Biochemist: The target is a heme-binding protein from Pyrobaculum.

Target sequence: MKILDAIRLGVEKAEAMGIRVAIAVVDLRGEVVAVYKMEGAYPFTPQVAYMKARAAAIFRRPTAELAERASQNLPLYLGLTIHADLIFGKGGLPTTEGGVGVSGGTGDQDEEVAREVAKALS

Starting minibinder: DELDDILEELLDALDDLDDEAFDRALDIVDDARDSMPGADPDDVDIVIPFTKWRLERARREHKANPDRKEANRRRAKRIARVFVRHLRMLR

A model of the two together, with the target as the first chain:
């Protein structure tokens, strides 16, 4: 129930911003807890949201930080993605029990939605 | 060199797939930071937790399917080889 309520709050935030997104929640092992795709969001957004959530959960860092680090050392970070489903794009945040990922808007918009979901899960 | 020694130590530890073997492998991975004084510590602090996450997953997969021991060992040892390769990229 808490997970679904948090996702609902994220959807409400995305609607207020005028964007269509997918929202993913994973546990501390990076395993799926829930993925929701808003009607009208592009077909690839659930997978991207999931892979951002996994990255945040595994590394315990916002994917914005991981994206900045990846820009400084692309061969290393690209190499990590060969061995796991990870995306180092803005929109992923660690939570106490795992991670949240959002895809469908700009990176800043995705992160704003992710902050709403993560706050509801704290 | 030190990275070759780390790899050999990891491969030896991962001949067995019990909890003691994985705990030993995890300690070796943590201690490898001491062999990377010239690398960006932030990059080392990405590679080490990533490798530990993969080893913990390999431990769980072996416990779930112990009849697949030869395949599980090969997977665990590949994780070790990839780890050392990542460390070499940081030098």

Structural biologist: All structures and binding outcomes here are computed predictions, not measurements.

Biochemist: Consider R54I+R60Q in the binder. Does it raise, lower or preserve binding?

Structural biologist: It lowers predicted binding. In the starting design, helix 3 sets Arg54 against target His83, and Arg60 against target Arg29 despite their like charges. The variant cannot be placed reliably on the target, and neither substitution can be blamed alone. The start remains the reference, meaning the best design so far.

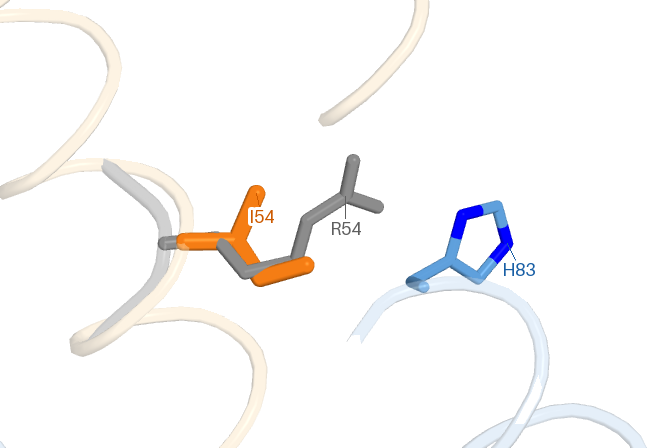
R54I near target His83, with the old side chain gray, the new one orange and target residues blue. Here and below, any dashes link polar atoms that lie close in one sampled model; the text follows the consensus of the predictions, so the two can differ.

Biochemist: Is the binder improved by F50H?

Structural biologist: It appears not; predicted binding worsens. Binder Phe50, on helix 3, nestles among target Phe59, Leu80, His83 and Ala84. Histidine is smaller and more polar, and may fit that largely nonpolar patch less well in this version of the helix, though there is no dependable structure to check.

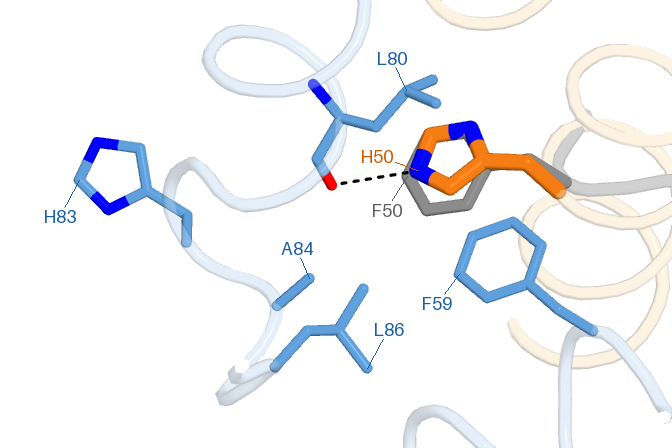
F50H with target Phe59, Leu80, His83, Ala84 and Leu86.

Biochemist: What consequence does I46L+M89R+L90I have?

Structural biologist: Binding is predicted to weaken. Binder Ile46, on helix 3, touches target Phe59, Arg61 and Tyr77. Near the binder's C-terminus, Met89 rests on target Pro75 and Leu76, and Leu90 also meets Leu76. Bringing a charged arginine to that nonpolar surface could be costly, but the new contacts are uncertain and either of the other substitutions could contribute.

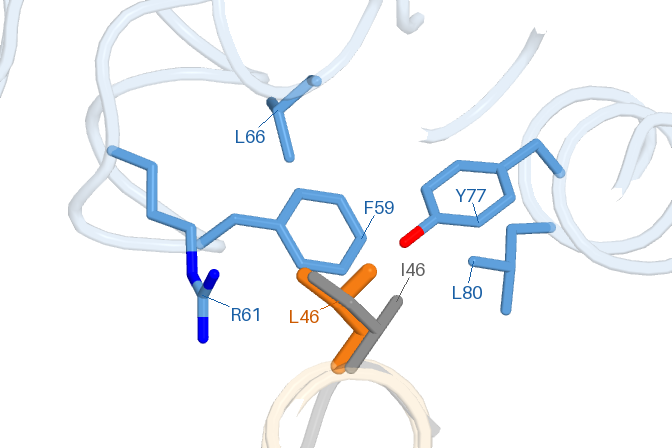
I46L with target Phe59, Arg61, Leu66, Tyr77 and Leu80.

Biochemist: Would D45E+R57E+R60E tighten or loosen the grip?

Structural biologist: Loosen it, by prediction. Along helix 3, Asp45 grazes target Arg61, while Arg57 and Arg60 lie near target Arg54 and Arg29, respectively. Glutamates should in principle turn those repulsions into attractions, yet no convincing complex emerges. The contacts do not explain the loss.

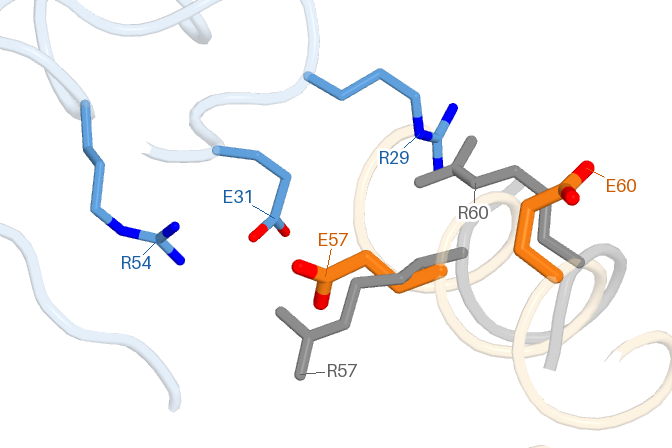
R57E+R60E with target Arg29, Glu31 and Arg54.

Biochemist: Is R60L a gain or a loss for binding?

Structural biologist: Seemingly a loss, with the predicted binding position left uncertain. Leucine removes the like charge beside target Arg29, but also shortens the side chain that lies against it. Since the glutamine and glutamate variants lose too, albeit alongside other substitutions, I infer that binder Arg60's contact may outweigh its repulsion.

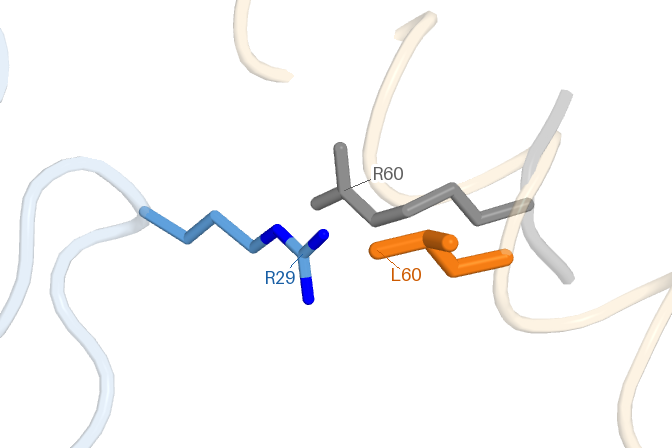
R60L beside target Arg29.

Biochemist: Is H86S+M89L better, worse or the same as the reference?

Structural biologist: Worse, as modelled. On binder helix 4, His86 and Met89 both cover target Leu76, and Met89 also reaches target Pro75. Small serine and shorter, branched leucine might cover that surface less fully, but the variant has no trustworthy placement and their effects cannot be separated.

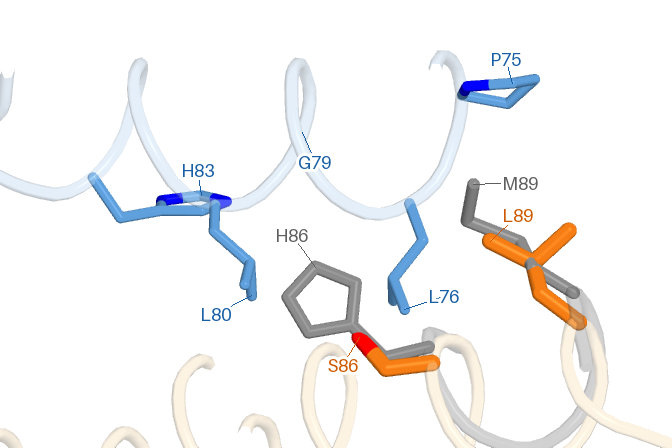
H86S+M89L with target Pro75, Leu76, Gly79, Leu80 and His83.

Biochemist: Consider D42Y. Does it raise, lower or preserve binding?

Structural biologist: It raises predicted binding greatly. Binder Asp42, on helix 3, forms a salt bridge with target Arg69. Tyrosine gives up the charge pairing but still lies against Arg69, and adds both packing and hydrogen bonds with target Arg61 and Glu65. A broad ring with a polar tip probably suits these long, charged side chains. The D42Y design becomes the reference.

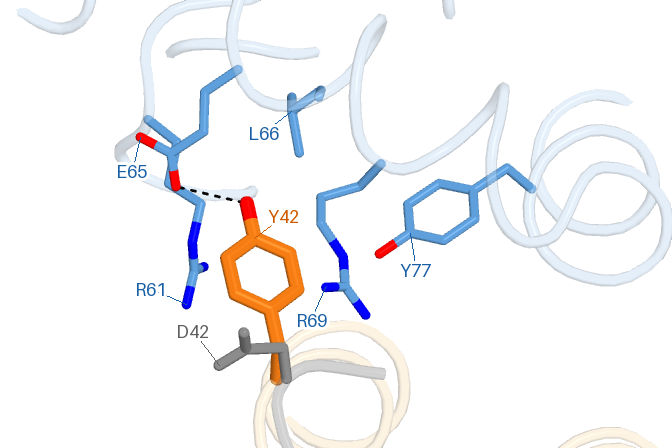
D42Y with target Arg61, Glu65, Leu66, Arg69 and Tyr77.

Biochemist: Is this binder improved by D43S?

Structural biologist: It appears not; computed binding worsens. Binder Asp43, next along helix 3, pairs with target Arg69, hydrogen-bonds to target Asn73 and Tyr77, and touches target Leu76. Serine keeps only the bond to Tyr77. Binder Leu90 gains contact with target Leu76, but that apparently cannot replace aspartate's charge and reach. Asp43 stays.

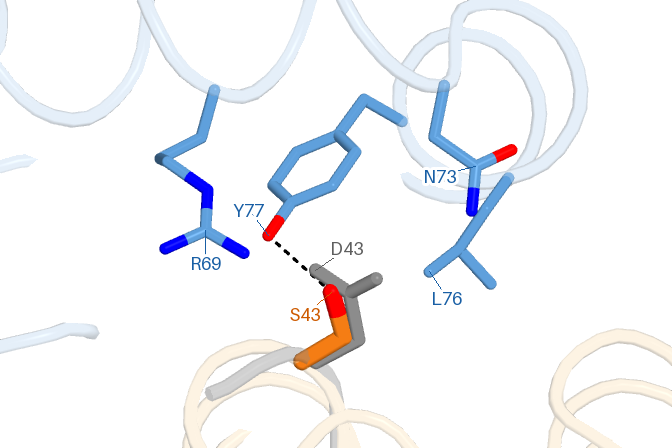
D43S with target Arg69, Asn73, Leu76 and Tyr77.

Biochemist: What does Y42D+R54K do to binding?

Structural biologist: Predicted binding becomes much weaker. The binder gives up the tyrosine that engages target Arg61, Glu65 and Arg69, along with the arginine that meets target His83, and no clear binding arrangement remains. Undoing the earlier gain plausibly matters, although lysine may add a cost of its own.

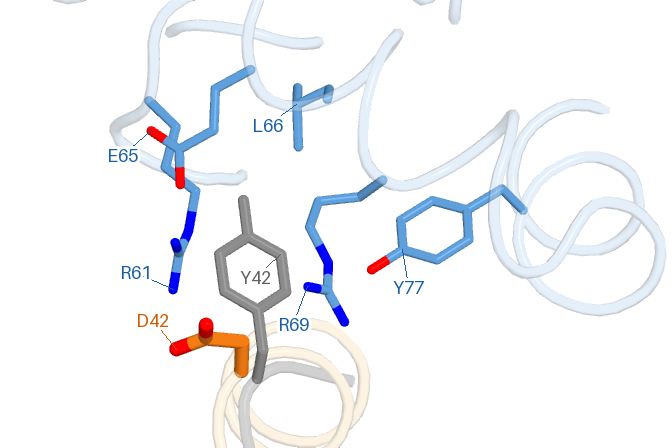
Y42D with target Arg61, Glu65, Leu66, Arg69 and Tyr77.

Biochemist: Would W53I+M89V tighten or loosen the grip?

Structural biologist: Loosen it considerably, the prediction says. Binder Trp53, on helix 3, hydrogen-bonds to the backbone of target Arg29 and leans on target Arg54, Ile58 and Ala84. Isoleucine has neither the broad ring nor its hydrogen-bond donor. Valine also offers less reach than binder Met89 toward target Pro75 and Leu76. Either loss could matter, and the variant's own contacts are unresolved.

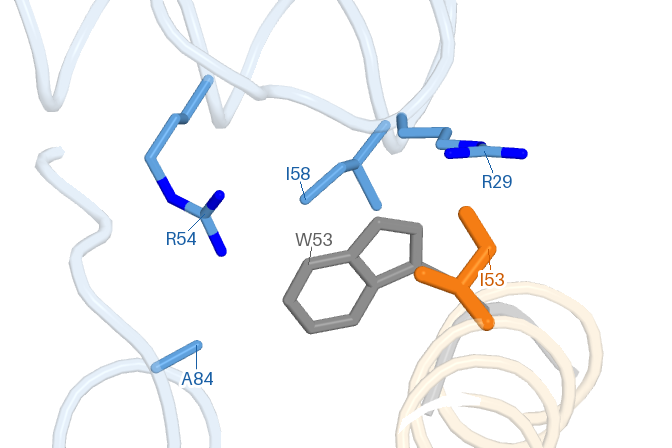
W53I with target Arg29, Arg54, Ile58 and Ala84.

Biochemist: In your view, is Y42D+R54K+L90V a gain or a loss?

Structural biologist: Seemingly a large loss in computed binding. This repeats the earlier pair and also trims binder Leu90, a loop residue that only brushes target Asn73 and Leu76. Again there is no credible complex. Valine does not rescue the pair, which says little about its own effect, and the D42Y design remains the reference.

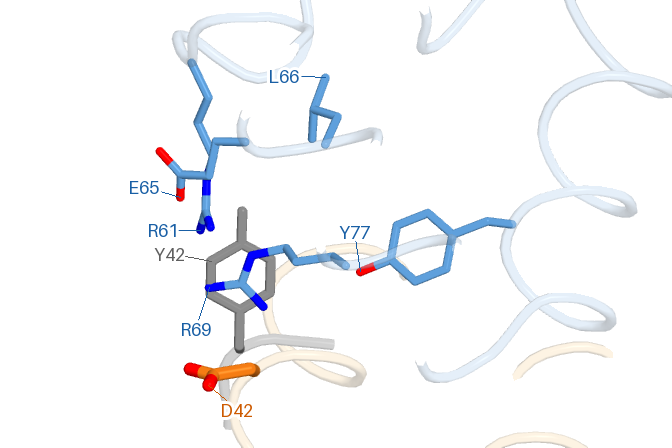
Y42D amid target Arg61, Glu65, Leu66, Arg69 and Tyr77.

Biochemist: Is Y42D+P49A+F50H better, worse or the same as the reference?

Structural biologist: Better, by prediction, and all three carry forward. Binder Asp42 trades tyrosine's hydrogen bonds for salt bridges to target Arg61 and Arg69, though it sits near the like charge of target Glu65. Binder Ala49 lightly touches target Ile58 and Phe59, where proline has no consistent contact. Binder His50 gives up target His83 and Ala84, keeps Phe59 and Leu80, and hydrogen-bonds to the Leu80 backbone.

Elsewhere, binder Arg54 exchanges its contact with target His83 for a hydrogen bond to the backbone of target Ile82. Binder Ile46 gains target Leu66 and binder Leu90 settles on target Leu76, while binder Asp43 loses target Asn73 and Leu76.

This design differs from the losing F50H variant only by P49A, so alanine makes the difference when His50 is present. Removing a proline may let helix 3 seat itself more favorably.

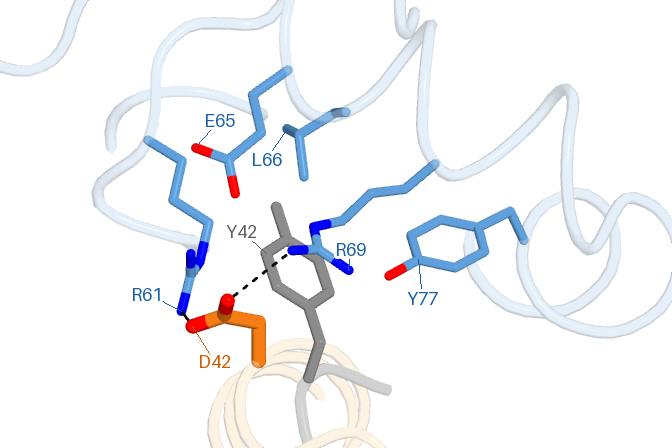
Y42D shown with target Arg61, Glu65, Leu66, Arg69 and Tyr77.

Biochemist: Consider D42E+D43V+H50R. Does binding rise, fall or hold?

Structural biologist: It is predicted to fall sharply. Glutamate lengthens the side chain bridging target Arg61 and Arg69. Valine cannot reproduce binder Asp43's bonds to target Arg69 and Tyr77, and arginine brings a long, charged group to target Phe59 and Leu80. Each is a plausible liability, but with no reliable structure none can be singled out.

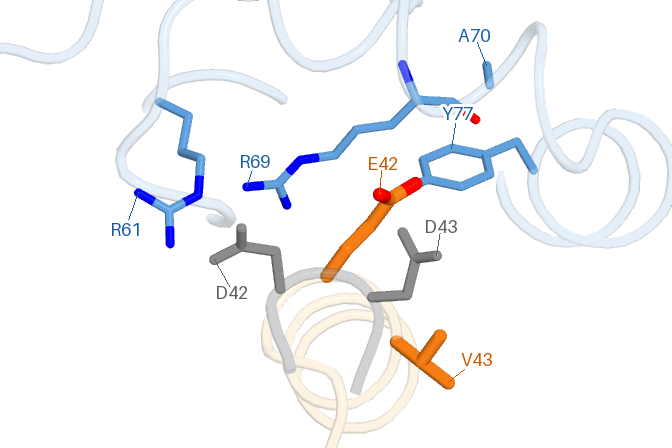
D42E+D43V with target Arg61, Arg69, Ala70 and Tyr77.

Biochemist: Is the binder improved by V82T+L90V?

Structural biologist: It appears so; predicted binding improves, and this becomes the reference. Neither valine nor threonine at position 82, on helix 4, holds a lasting contact here. Binder Val90 only skims target Asn73 and Leu76, whereas leucine sits against Leu76. The gains appear elsewhere: binder Asp43 presses against target Tyr77, binder His86 reaches target Leu80, and binder Met89 makes a backbone hydrogen bond to target Asn73. Helix 4 may settle differently, but neither substitution can take the credit alone.

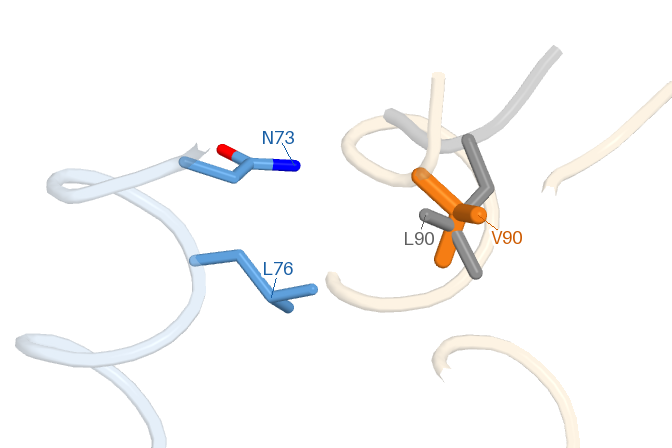
L90V with target Asn73 and Leu76.

Biochemist: What consequence does H50P have?

Structural biologist: Modelled binding becomes far weaker. Proline removes the ring that meets target Phe59 and Leu80, along with its hydrogen bond to the Leu80 backbone. It also lacks the amide hydrogen a regular helix needs, so it may distort helix 3. That is an inference, since the variant finds no well-defined place on the target.

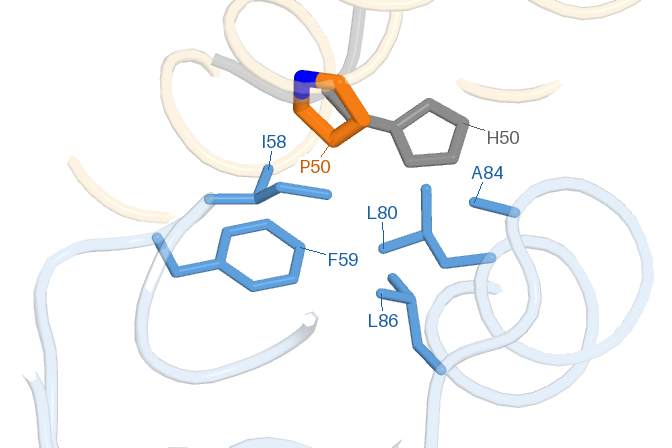
H50P with target Ile58, Phe59, Leu80, Ala84 and Leu86.

Biochemist: Would D40E+I46F+A49I tighten or loosen the grip?

Structural biologist: Loosen it greatly, as computed, even though packing expands. Binder Phe46 keeps isoleucine's partners and adds target Arg69, binder Ile49 rests more fully on target Ile58 and Phe59, and binder Asp43 regains target Leu76. However, Glu40 in the binder's loop loses aspartate's salt bridge to target Arg69, and binder Asp43 loses its bridge too. The added bulk may disturb the charge pairing around Arg69, though the three substitutions are not tested separately.

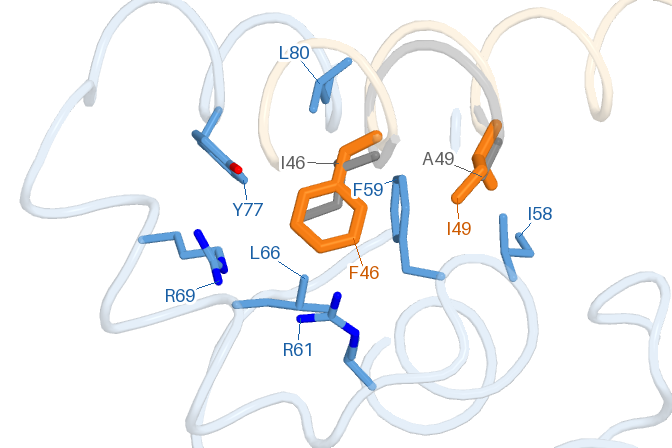
I46F+A49I with target Ile58, Phe59, Arg61, Leu66, Arg69, Tyr77 and Leu80.

Biochemist: Which design is best overall?

Structural biologist: The one carrying P49A+F50H+V82T+L90V, with position 42 back at its original aspartate. It is predicted to bind far better than the start, and its interface is modelled with confidence.

Final sequence: DELDDILEELLDALDDLDDEAFDRALDIVDDARDSMPGADPDDVDIVIAHTKWRLERARREHKANPDRKEANRRRAKRIARTFVRHLRMVR

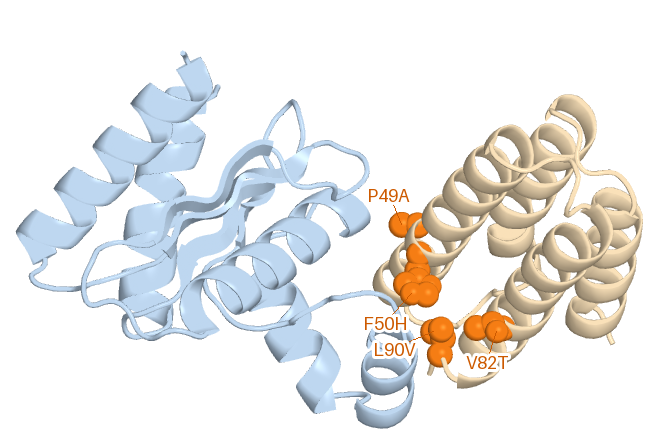
The final complex, with the target pale blue, the binder pale orange and side chains that differ from the start as orange spheres.

Biochemist: What does this target want from a binder?

Structural biologist: The predictions favor short acidic side chains at binder positions 40, 42 and 43, gathered around target Arg69, with Asp42 also reaching target Arg61. Tyrosine is a strong alternative at 42 in the starting background.

Along helix 3, they favor Ile46 against target Phe59 and Tyr77, small alanine at 49, and a ring at 50 against target Phe59 and Leu80, with histidine succeeding only alongside Ala49. Binder His50, Trp53 and Arg54 all hydrogen-bond to the target's backbone. On helix 4, His86 and Met89 cover the nonpolar patch around target Leu76, while Thr82 and Val90 are favored as a pair, apparently indirectly.

The predictions argue against proline at 50, serine at 43, and replacing binder Arg60 merely because it faces another arginine. Combinations that shrink Trp53, His86 or Met89 also fare poorly, as does extra packing that comes with the loss of salt bridges to target Arg69.